Client: How does this starting nanobody sit on its target, a bacterial HTH cro/C1-type domain-containing protein?

Target: MKQISEARTFDELLDIKYGKFGTEKRDEFEVKAKAFIVGEMIKEARKEAHLTQEQLATKTGTKKSYISRLENGKIDIQISTLFKIFEEGLGKRLGFTML

Starting nanobody: EVQLLESGGGLVQPGGSLRLSCAASGFSISDYFMSWVRQAPGKGPEWVSGIDDGDGNTYYADSVKGRFTISRDNSKNTLYLQMNSLRAEDTAVYYCARGYLVGKVLFYFYRGQGTLVTVSS

Structure prediction before any mutation:
Amino acid sequence: MKQISEARTFDELLDIKYGKFGTEKRDEFEVKAKAFIVGEMIKEARKEAHLTQEQLATKTGTKKSYISRLENGKIDIQISTLFKIFEEGLGKRLGFTML
Amino acid sequence: EVQLLESGGGLVQPGGSLRLSCAASGFSISDYFMSWVRQAPGKGPEWVSGIDDGDGNTYYADSVKGRFTISRDNSKNTLYLQMNSLRAEDTAVYYCARGYLVGKVLFYFYRGQGTLVTVSS
């Protein structure tokens, strides 16, 4: 395993610190990073809609604590719930595609 | 106040060209994966093209590759779509959208009126 000081790219740094793709430690990092990104996406969209976490929870039939944990990347979200948050709660159309 | 304002649509003959613009305010387009999404009458939305945050790498749906070019002008905070060799199937309302790339999955969201492109002989 290379030392961190020997990394020349961000991908090499991740390989050294978290292991290569397919390892348990790298998989855990990737899952946490994805949960954080989705949480930030929701938080930004909520603030742009001028809603508190309480107001969004009310509009979507959920609890404030659920919205808070979701925005902080602490829970998994079902796709149906994500669409409900954006379309019913935030008034935005949501889509996705594979790149 | 976050706003995205699409413009540049119109009526054009097959084989023609149009350039769409999306003026953004309230955020910097260089901080997001920016996209064009279109919706033809009676159909679901279709992602068309995107440009990533940071390096500005560009991406295209197979249906438009080679005919459409996405670009941005960070100093004007404006996203563009140059559409060449237009076909009847390109007729749709075009929206610009903000997104987040999570692994290989792009999530995008949008609202507003969009700009209508009609390709008809």

Consultant: Mostly through CDR3. With each chain numbered sequentially, binder residues 104, 106, 108 and 110 make backbone hydrogen bonds to target Leu99, Thr97, Gly95 and Arg93, like neighbouring strands in a sheet. Between them, binder Val105, Phe107 and Phe109 meet a hydrophobic target surface that includes Met41, Leu82, Phe86, Phe96 and Met98. Binder Tyr32 and Tyr100 hydrogen-bond to target Glu44, and binder Arg98 forms a salt bridge with target Glu48. All structures and outcomes here are computed, not measured.

Client: What happens with serine in place of Tyr100 and phenylalanine in place of Tyr108?

Consultant: The pair is predicted to be neutral. Ser100 still touches target Met41 but gives up Ile37 and the hydrogen bond to Glu44. Phe108 keeps the old contacts and adds target Thr97, while binder Arg98 gains a salt bridge to Glu44. Losses and gains may cancel. The starting design remains the parent sequence, which changes only when a variant beats it.

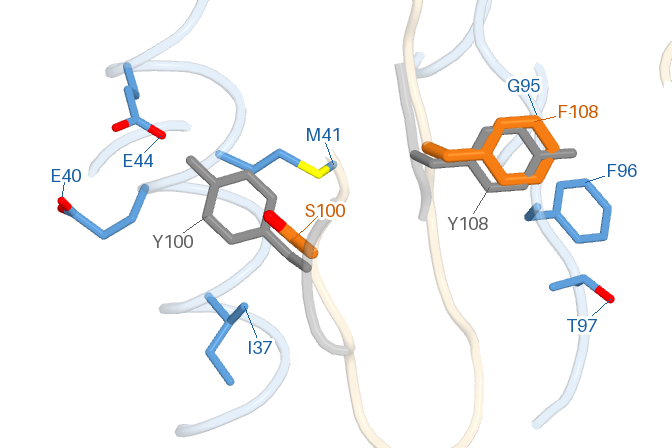
Ser100 and Phe108 near target Met41, Glu44 and Phe96, with old side chains gray, new ones orange and target residues blue. The close-ups each come from a single predicted structure, whose polar contacts are dashed; the text counts only contacts that most of the models share.

Client: And leucine in place of Phe107?

Consultant: Computed binding goes up. Leucine keeps the ring's contacts with target Met41 and Leu82 and loses Phe96, so perhaps a smaller, flexible side chain fits more comfortably against the helices. Binder Arg111 also no longer sits near the like-charged target Lys92. Leu107 joins the parent sequence.

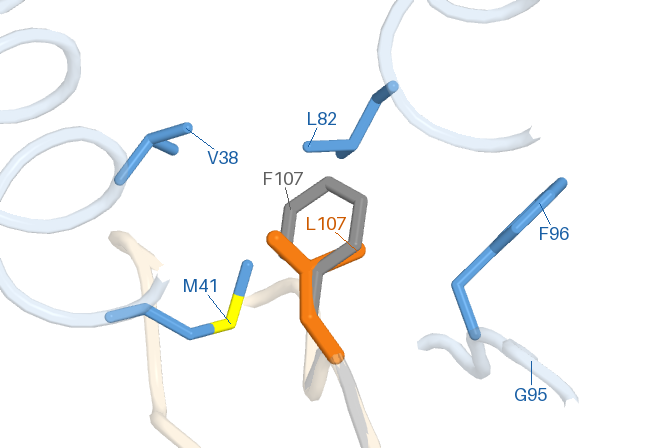
Leucine in place of Phe107, among target Met41, Leu82 and Phe96.

Client: What about aspartate in place of Phe109?

Consultant: It comes out far behind in the prediction. Phenylalanine rests against target Phe86 and Lys92, whereas the variant cannot be placed reliably at all. Trading a ring for a charge on a largely hydrophobic patch is the likely cost.

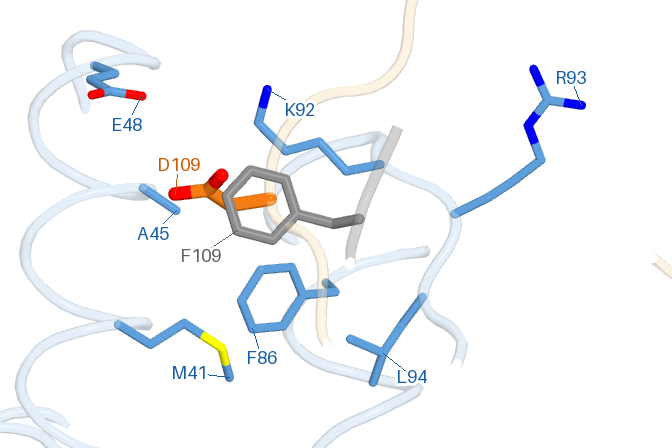
Aspartate in place of Phe109, overlaid on the parent's pose beside target Phe86 and Lys92.

Client: How does tryptophan in place of Val105 fare?

Consultant: Computed binding hardly moves. Tryptophan retains valine's contacts with target Phe96 and Met98 and adds Thr97, while binder Leu107 shifts from target Leu82 to Phe96. There seems to be room for bulk, but no reward.

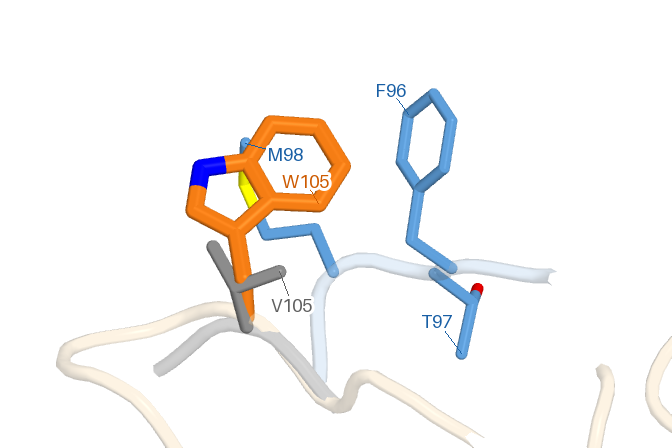
Tryptophan in place of Val105, with target Phe96, Thr97 and Met98.

Client: Suppose that same mutation comes with tryptophan in place of Leu107?

Consultant: Computed binding goes down. Trp105 sits as before, and Trp107 reaches beyond target Met41 and Leu82 to Ile79, Leu94 and Phe96. Since Trp105 alone is neutral, crowding by the second ring is a plausible cause. More contacts need not mean a better fit.

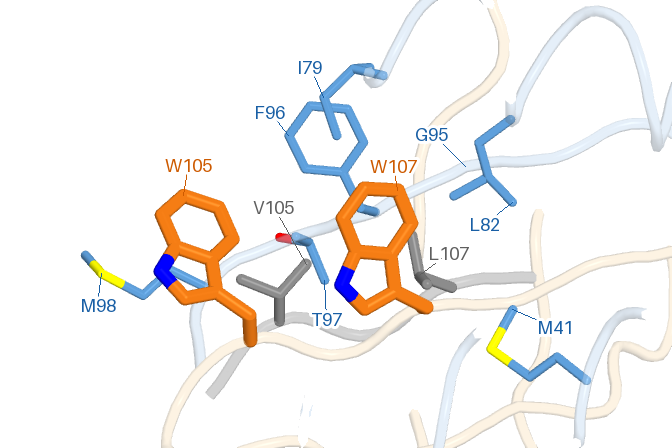
Tryptophans at binder positions 105 and 107, near target Met41, Ile79, Leu82 and Phe96.

Client: Valine in place of Ile29, with tryptophan in place of Tyr108?

Consultant: The prediction is about level. Neither side chain at 29 has a steady contact with the target. Trp108 preserves the backbone bond and the packing along target Gly95 and Phe96, and adds a hydrogen bond to Thr97, against which binder Leu106 stops packing.

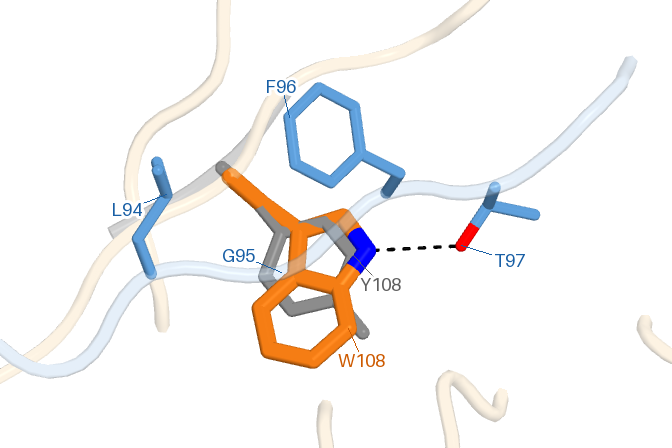
Tryptophan in place of Tyr108, beside target Gly95, Phe96 and Thr97.

Client: What does phenylalanine in place of Tyr110 do?

Consultant: It is predicted to be beneficial, and the parent sequence takes it on. Both residues lie against target Arg93 and bond to its backbone, so the contacts do not explain why removing the hydroxyl helps.

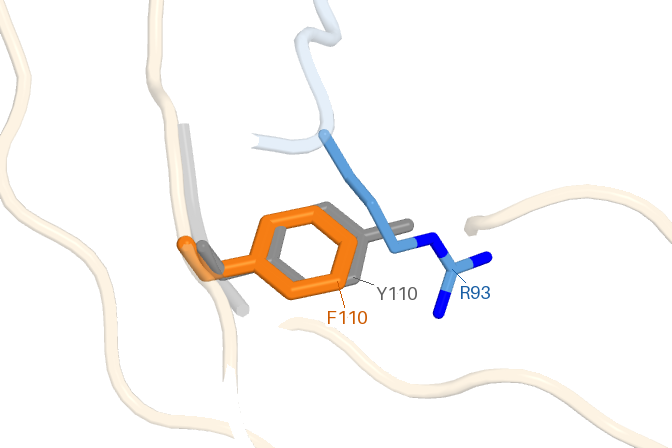
Phenylalanine in place of Tyr110, next to target Arg93.

Client: And tyrosine in place of Lys104?

Consultant: Computed binding is essentially unchanged. The hydrogen bond to target Leu99 persists, and because it runs through the backbone, either residue can supply it.

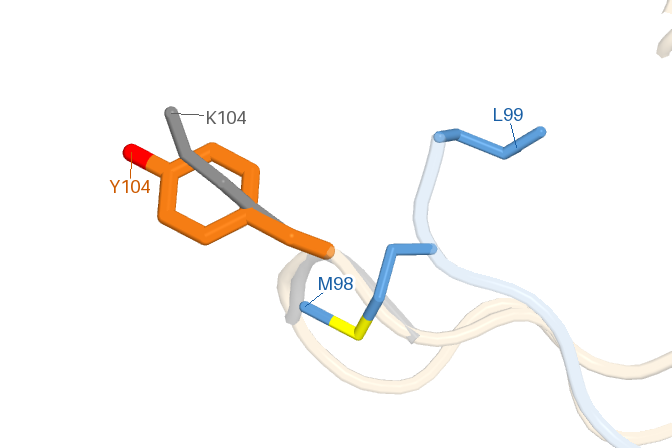
Tyrosine in place of Lys104, by target Met98 and Leu99.

Client: How about serine in place of Tyr108, plus tyrosine in place of Phe110?

Consultant: Computed binding goes down sharply. The backbone bonds survive, but serine loses the ring's packing on target Gly95 and Phe96, and binder Leu107 trades target Leu82 for Phe96. Restoring Tyr110 undoes an earlier gain, though the size of the drop suggests the missing ring at 108 matters too.

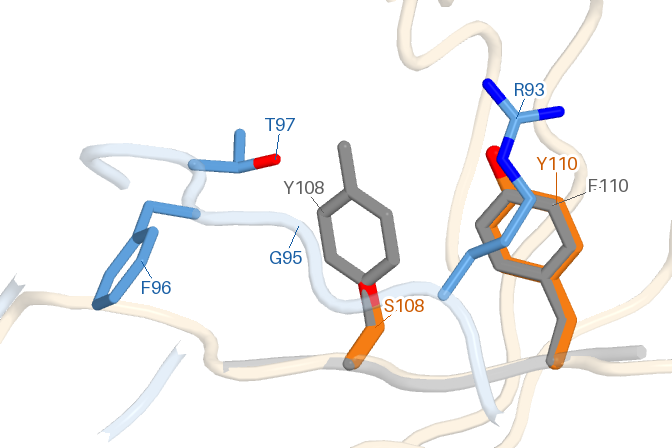
The mutations to Ser108 and Tyr110, with target Arg93, Gly95 and Phe96.

Client: Tryptophan in place of Gly103?

Consultant: That variant comes out behind in the prediction. Glycine only grazes target Lys34, while tryptophan lies against Glu30, Ala33 and Lys34. Binder Arg98 also ends up near the positive target Lys92. The loop may need glycine's flexibility more than the added surface.

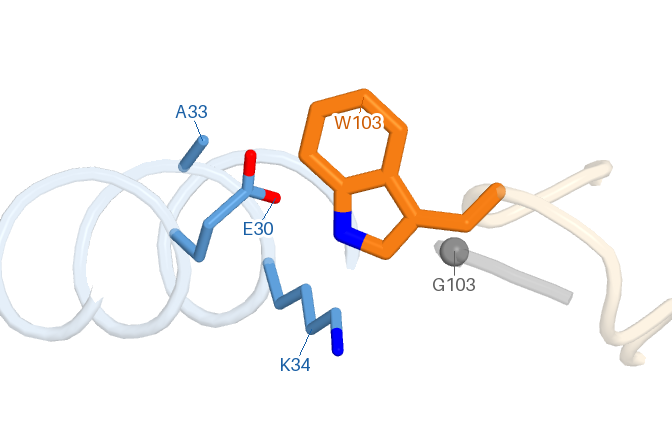
Tryptophan in place of Gly103, near target Glu30, Ala33 and Lys34.

Client: What of glycine in place of Lys104 and glutamine in place of Phe109?

Consultant: Together they are predicted to be strongly deleterious. Gly104 keeps the backbone bond to target Leu99. In this parent sequence Phe109 touches target Met41, Phe86 and Lys92, and glutamine retains only Phe86. A polar group probably suits that patch poorly, although glycine could also loosen the loop.

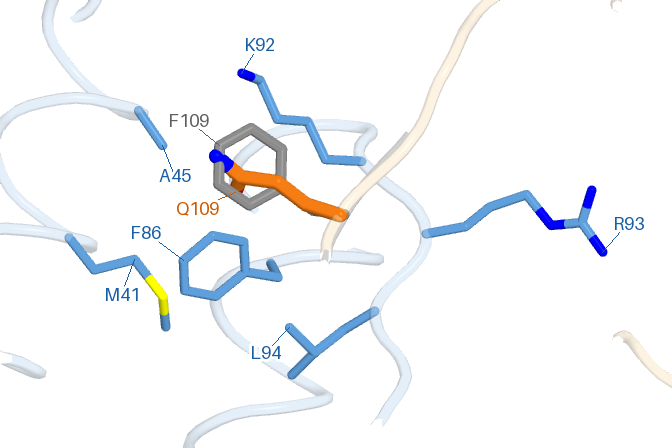
Glutamine in place of Phe109, among target Met41, Phe86 and Lys92.

Client: Isoleucine in place of Leu101, along with glutamine in place of Lys104?

Consultant: These are neutral in the prediction. Leucine packs against target Leu99, whereas isoleucine just brushes it and Ile37. Gln104 maintains the backbone bond, again suggesting that this side chain can vary.

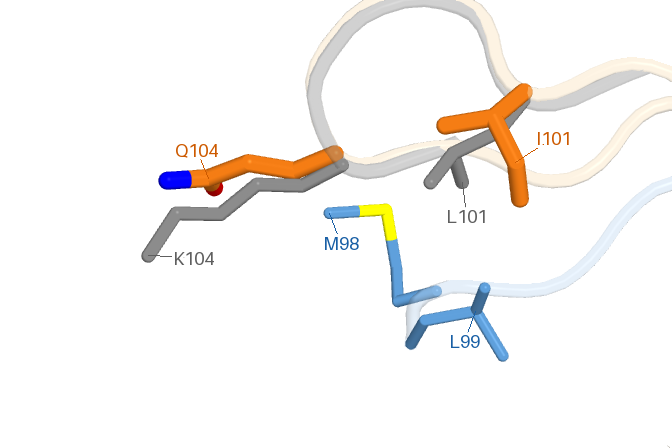
The mutations to Ile101 and Gln104, with target Met98 and Leu99.

Client: And lysine in place of Tyr32, with isoleucine in place of Phe109?

Consultant: The variant comes out ahead in the prediction. In CDR1, Lys32 replaces tyrosine's hydrogen bond and packing on target Glu44 with a salt bridge. Ile109 keeps target Phe86 and exchanges Met41 and Lys92 for Leu94. The charge pairing, the hydrophobic fit or both could be responsible, and both mutations enter the parent sequence.

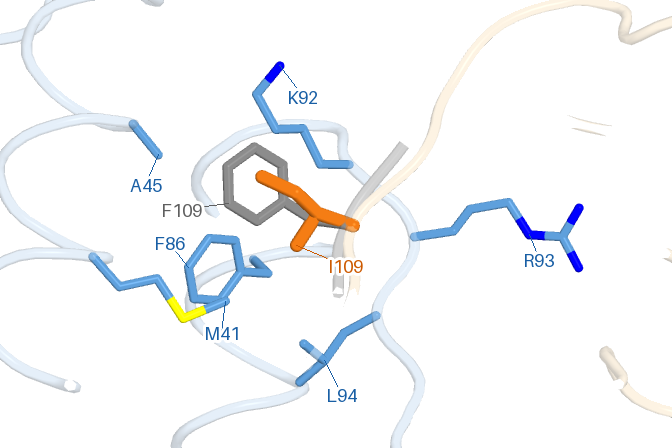
Isoleucine in place of Phe109, near target Phe86, Lys92 and Leu94.

Client: What happens with asparagine in place of Val105?

Consultant: Computed binding goes down steeply. Valine rests on target Met98, and with asparagine no dependable arrangement of the complex emerges. Since tryptophan is tolerated here, hydrophobic character appears to count for more than size.

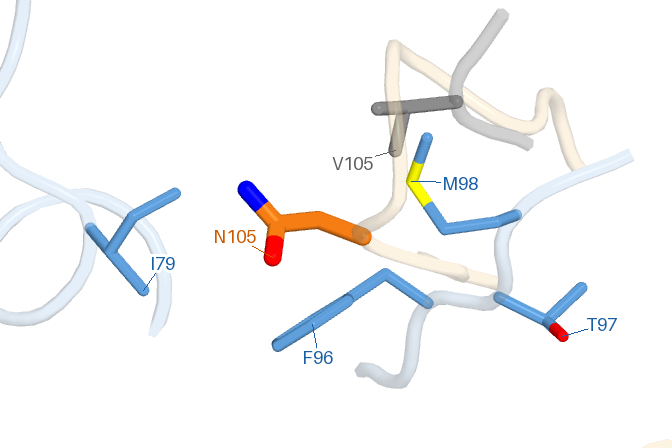
Asparagine in place of Val105, overlaid on the parent's pose by target Phe96 and Met98.

Client: Aspartate in place of Ile109?

Consultant: It is predicted to be deleterious. Aspartate still touches target Phe86 and forms a salt bridge with Lys92, but loses Leu94. The bridge presumably fails to repay the cost of drawing a carboxylate away from water.

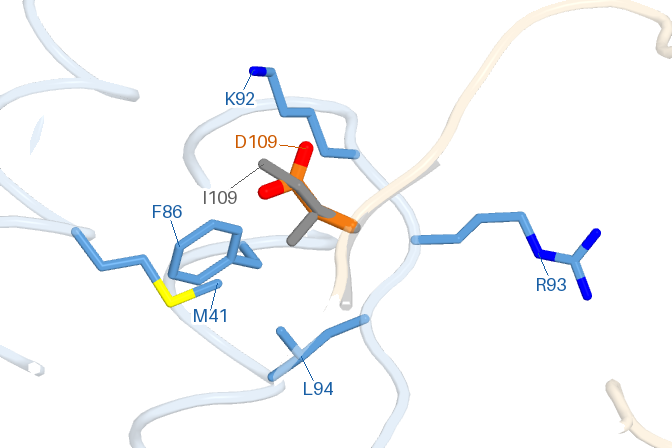
Aspartate in place of Ile109, with target Phe86, Lys92 and Leu94.

Client: How does tryptophan in place of Leu106 compare?

Consultant: It falls far behind in the prediction. Its own contacts with target Thr97 and Leu99 match leucine's, but other contacts shift: binder Phe33 loses target Leu99, and binder Leu107 moves from target Leu82 to Phe96. The larger ring may disturb the surrounding packing.

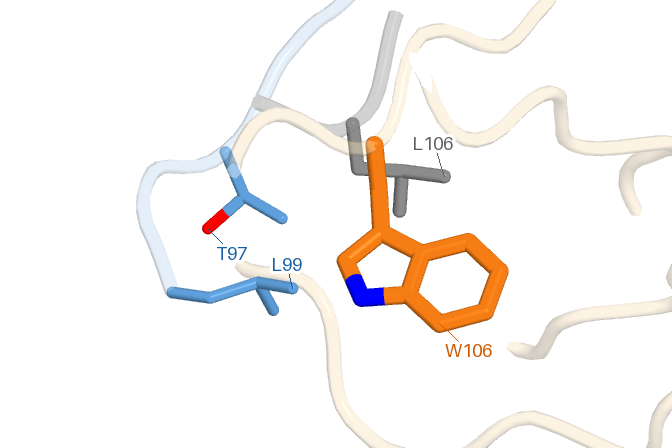
Tryptophan in place of Leu106, beside target Thr97 and Leu99.

Client: Isoleucine in place of Leu101, with tyrosine in place of Ile109?

Consultant: Computed binding stays about the same. Ile101 holds the contact with target Leu99. Tyr109 keeps target Phe86 and Leu94 and adds Met41, Ala45, Lys92 and a hydrogen bond to Glu48. Binder Leu107 loses target Leu82, which might offset those gains.

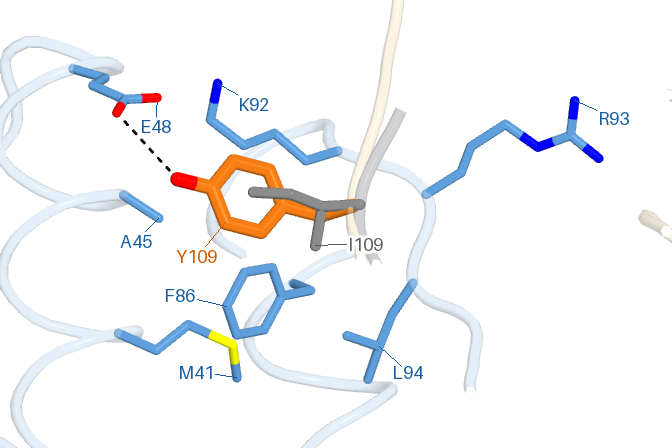
Tyrosine in place of Ile109, among target Met41, Glu48, Phe86 and Leu94.

Client: And aspartate in place of Phe110?

Consultant: The prediction puts it behind. Aspartate makes a salt bridge to target Lys92, but sits near the negative Glu48 and loses both the packing and the backbone bond with Arg93. The hydrogen bond from binder Gln39 to that arginine goes too. This end of the strand pairing seems to come undone.

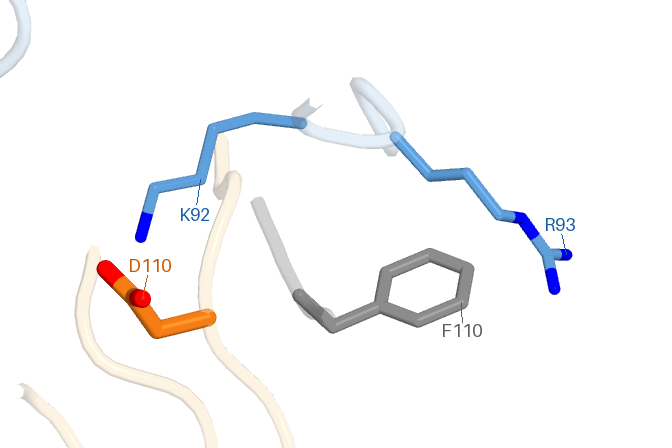
Aspartate in place of Phe110, near target Lys92 and Arg93.

Client: Which design is best overall?

Consultant: The one carrying Lys32, Leu107, Ile109 and Phe110. It comes out far ahead of the start in the prediction, with a confidently modelled interface.

Its sequence: EVQLLESGGGLVQPGGSLRLSCAASGFSISDKFMSWVRQAPGKGPEWVSGIDDGDGNTYYADSVKGRFTISRDNSKNTLYLQMNSLRAEDTAVYYCARGYLVGKVLLYIFRGQGTLVTVSS

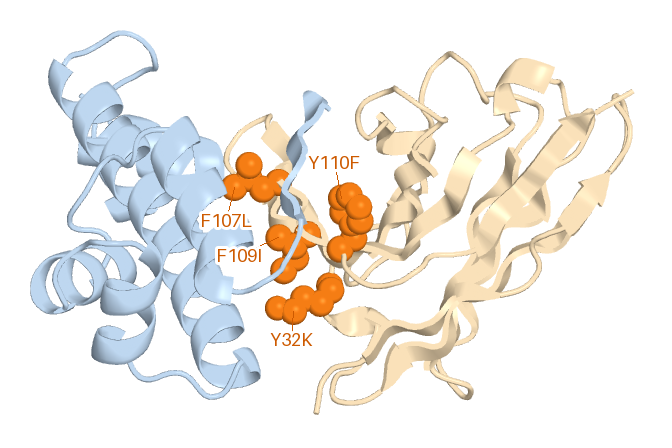
The whole final complex, with the target pale blue, the binder pale orange and side chains that differ from the start as orange spheres.

Client: So what does this target want from a binder?

Consultant: The predictions favor a CDR3 that pairs its backbone with the target from Arg93 to Leu99 and presents hydrophobic side chains of suitable size. On the binder, that means valine or tryptophan at 105, leucine at 106 and 107, an aromatic ring at 108, isoleucine or an aromatic at 109, and phenylalanine at 110. Lysine at 32, facing target Glu44, is favored in combination with Ile109. Position 104 accepts lysine, tyrosine or glutamine, and 103 does better as glycine than as tryptophan.

They disfavor variants with small polar or acidic residues at 105, 108, 109 or 110, even when a salt bridge forms, and those with tryptophan at 106 or 107. A well-fitting hydrophobic surface along an intact strand appears to matter more than added contacts.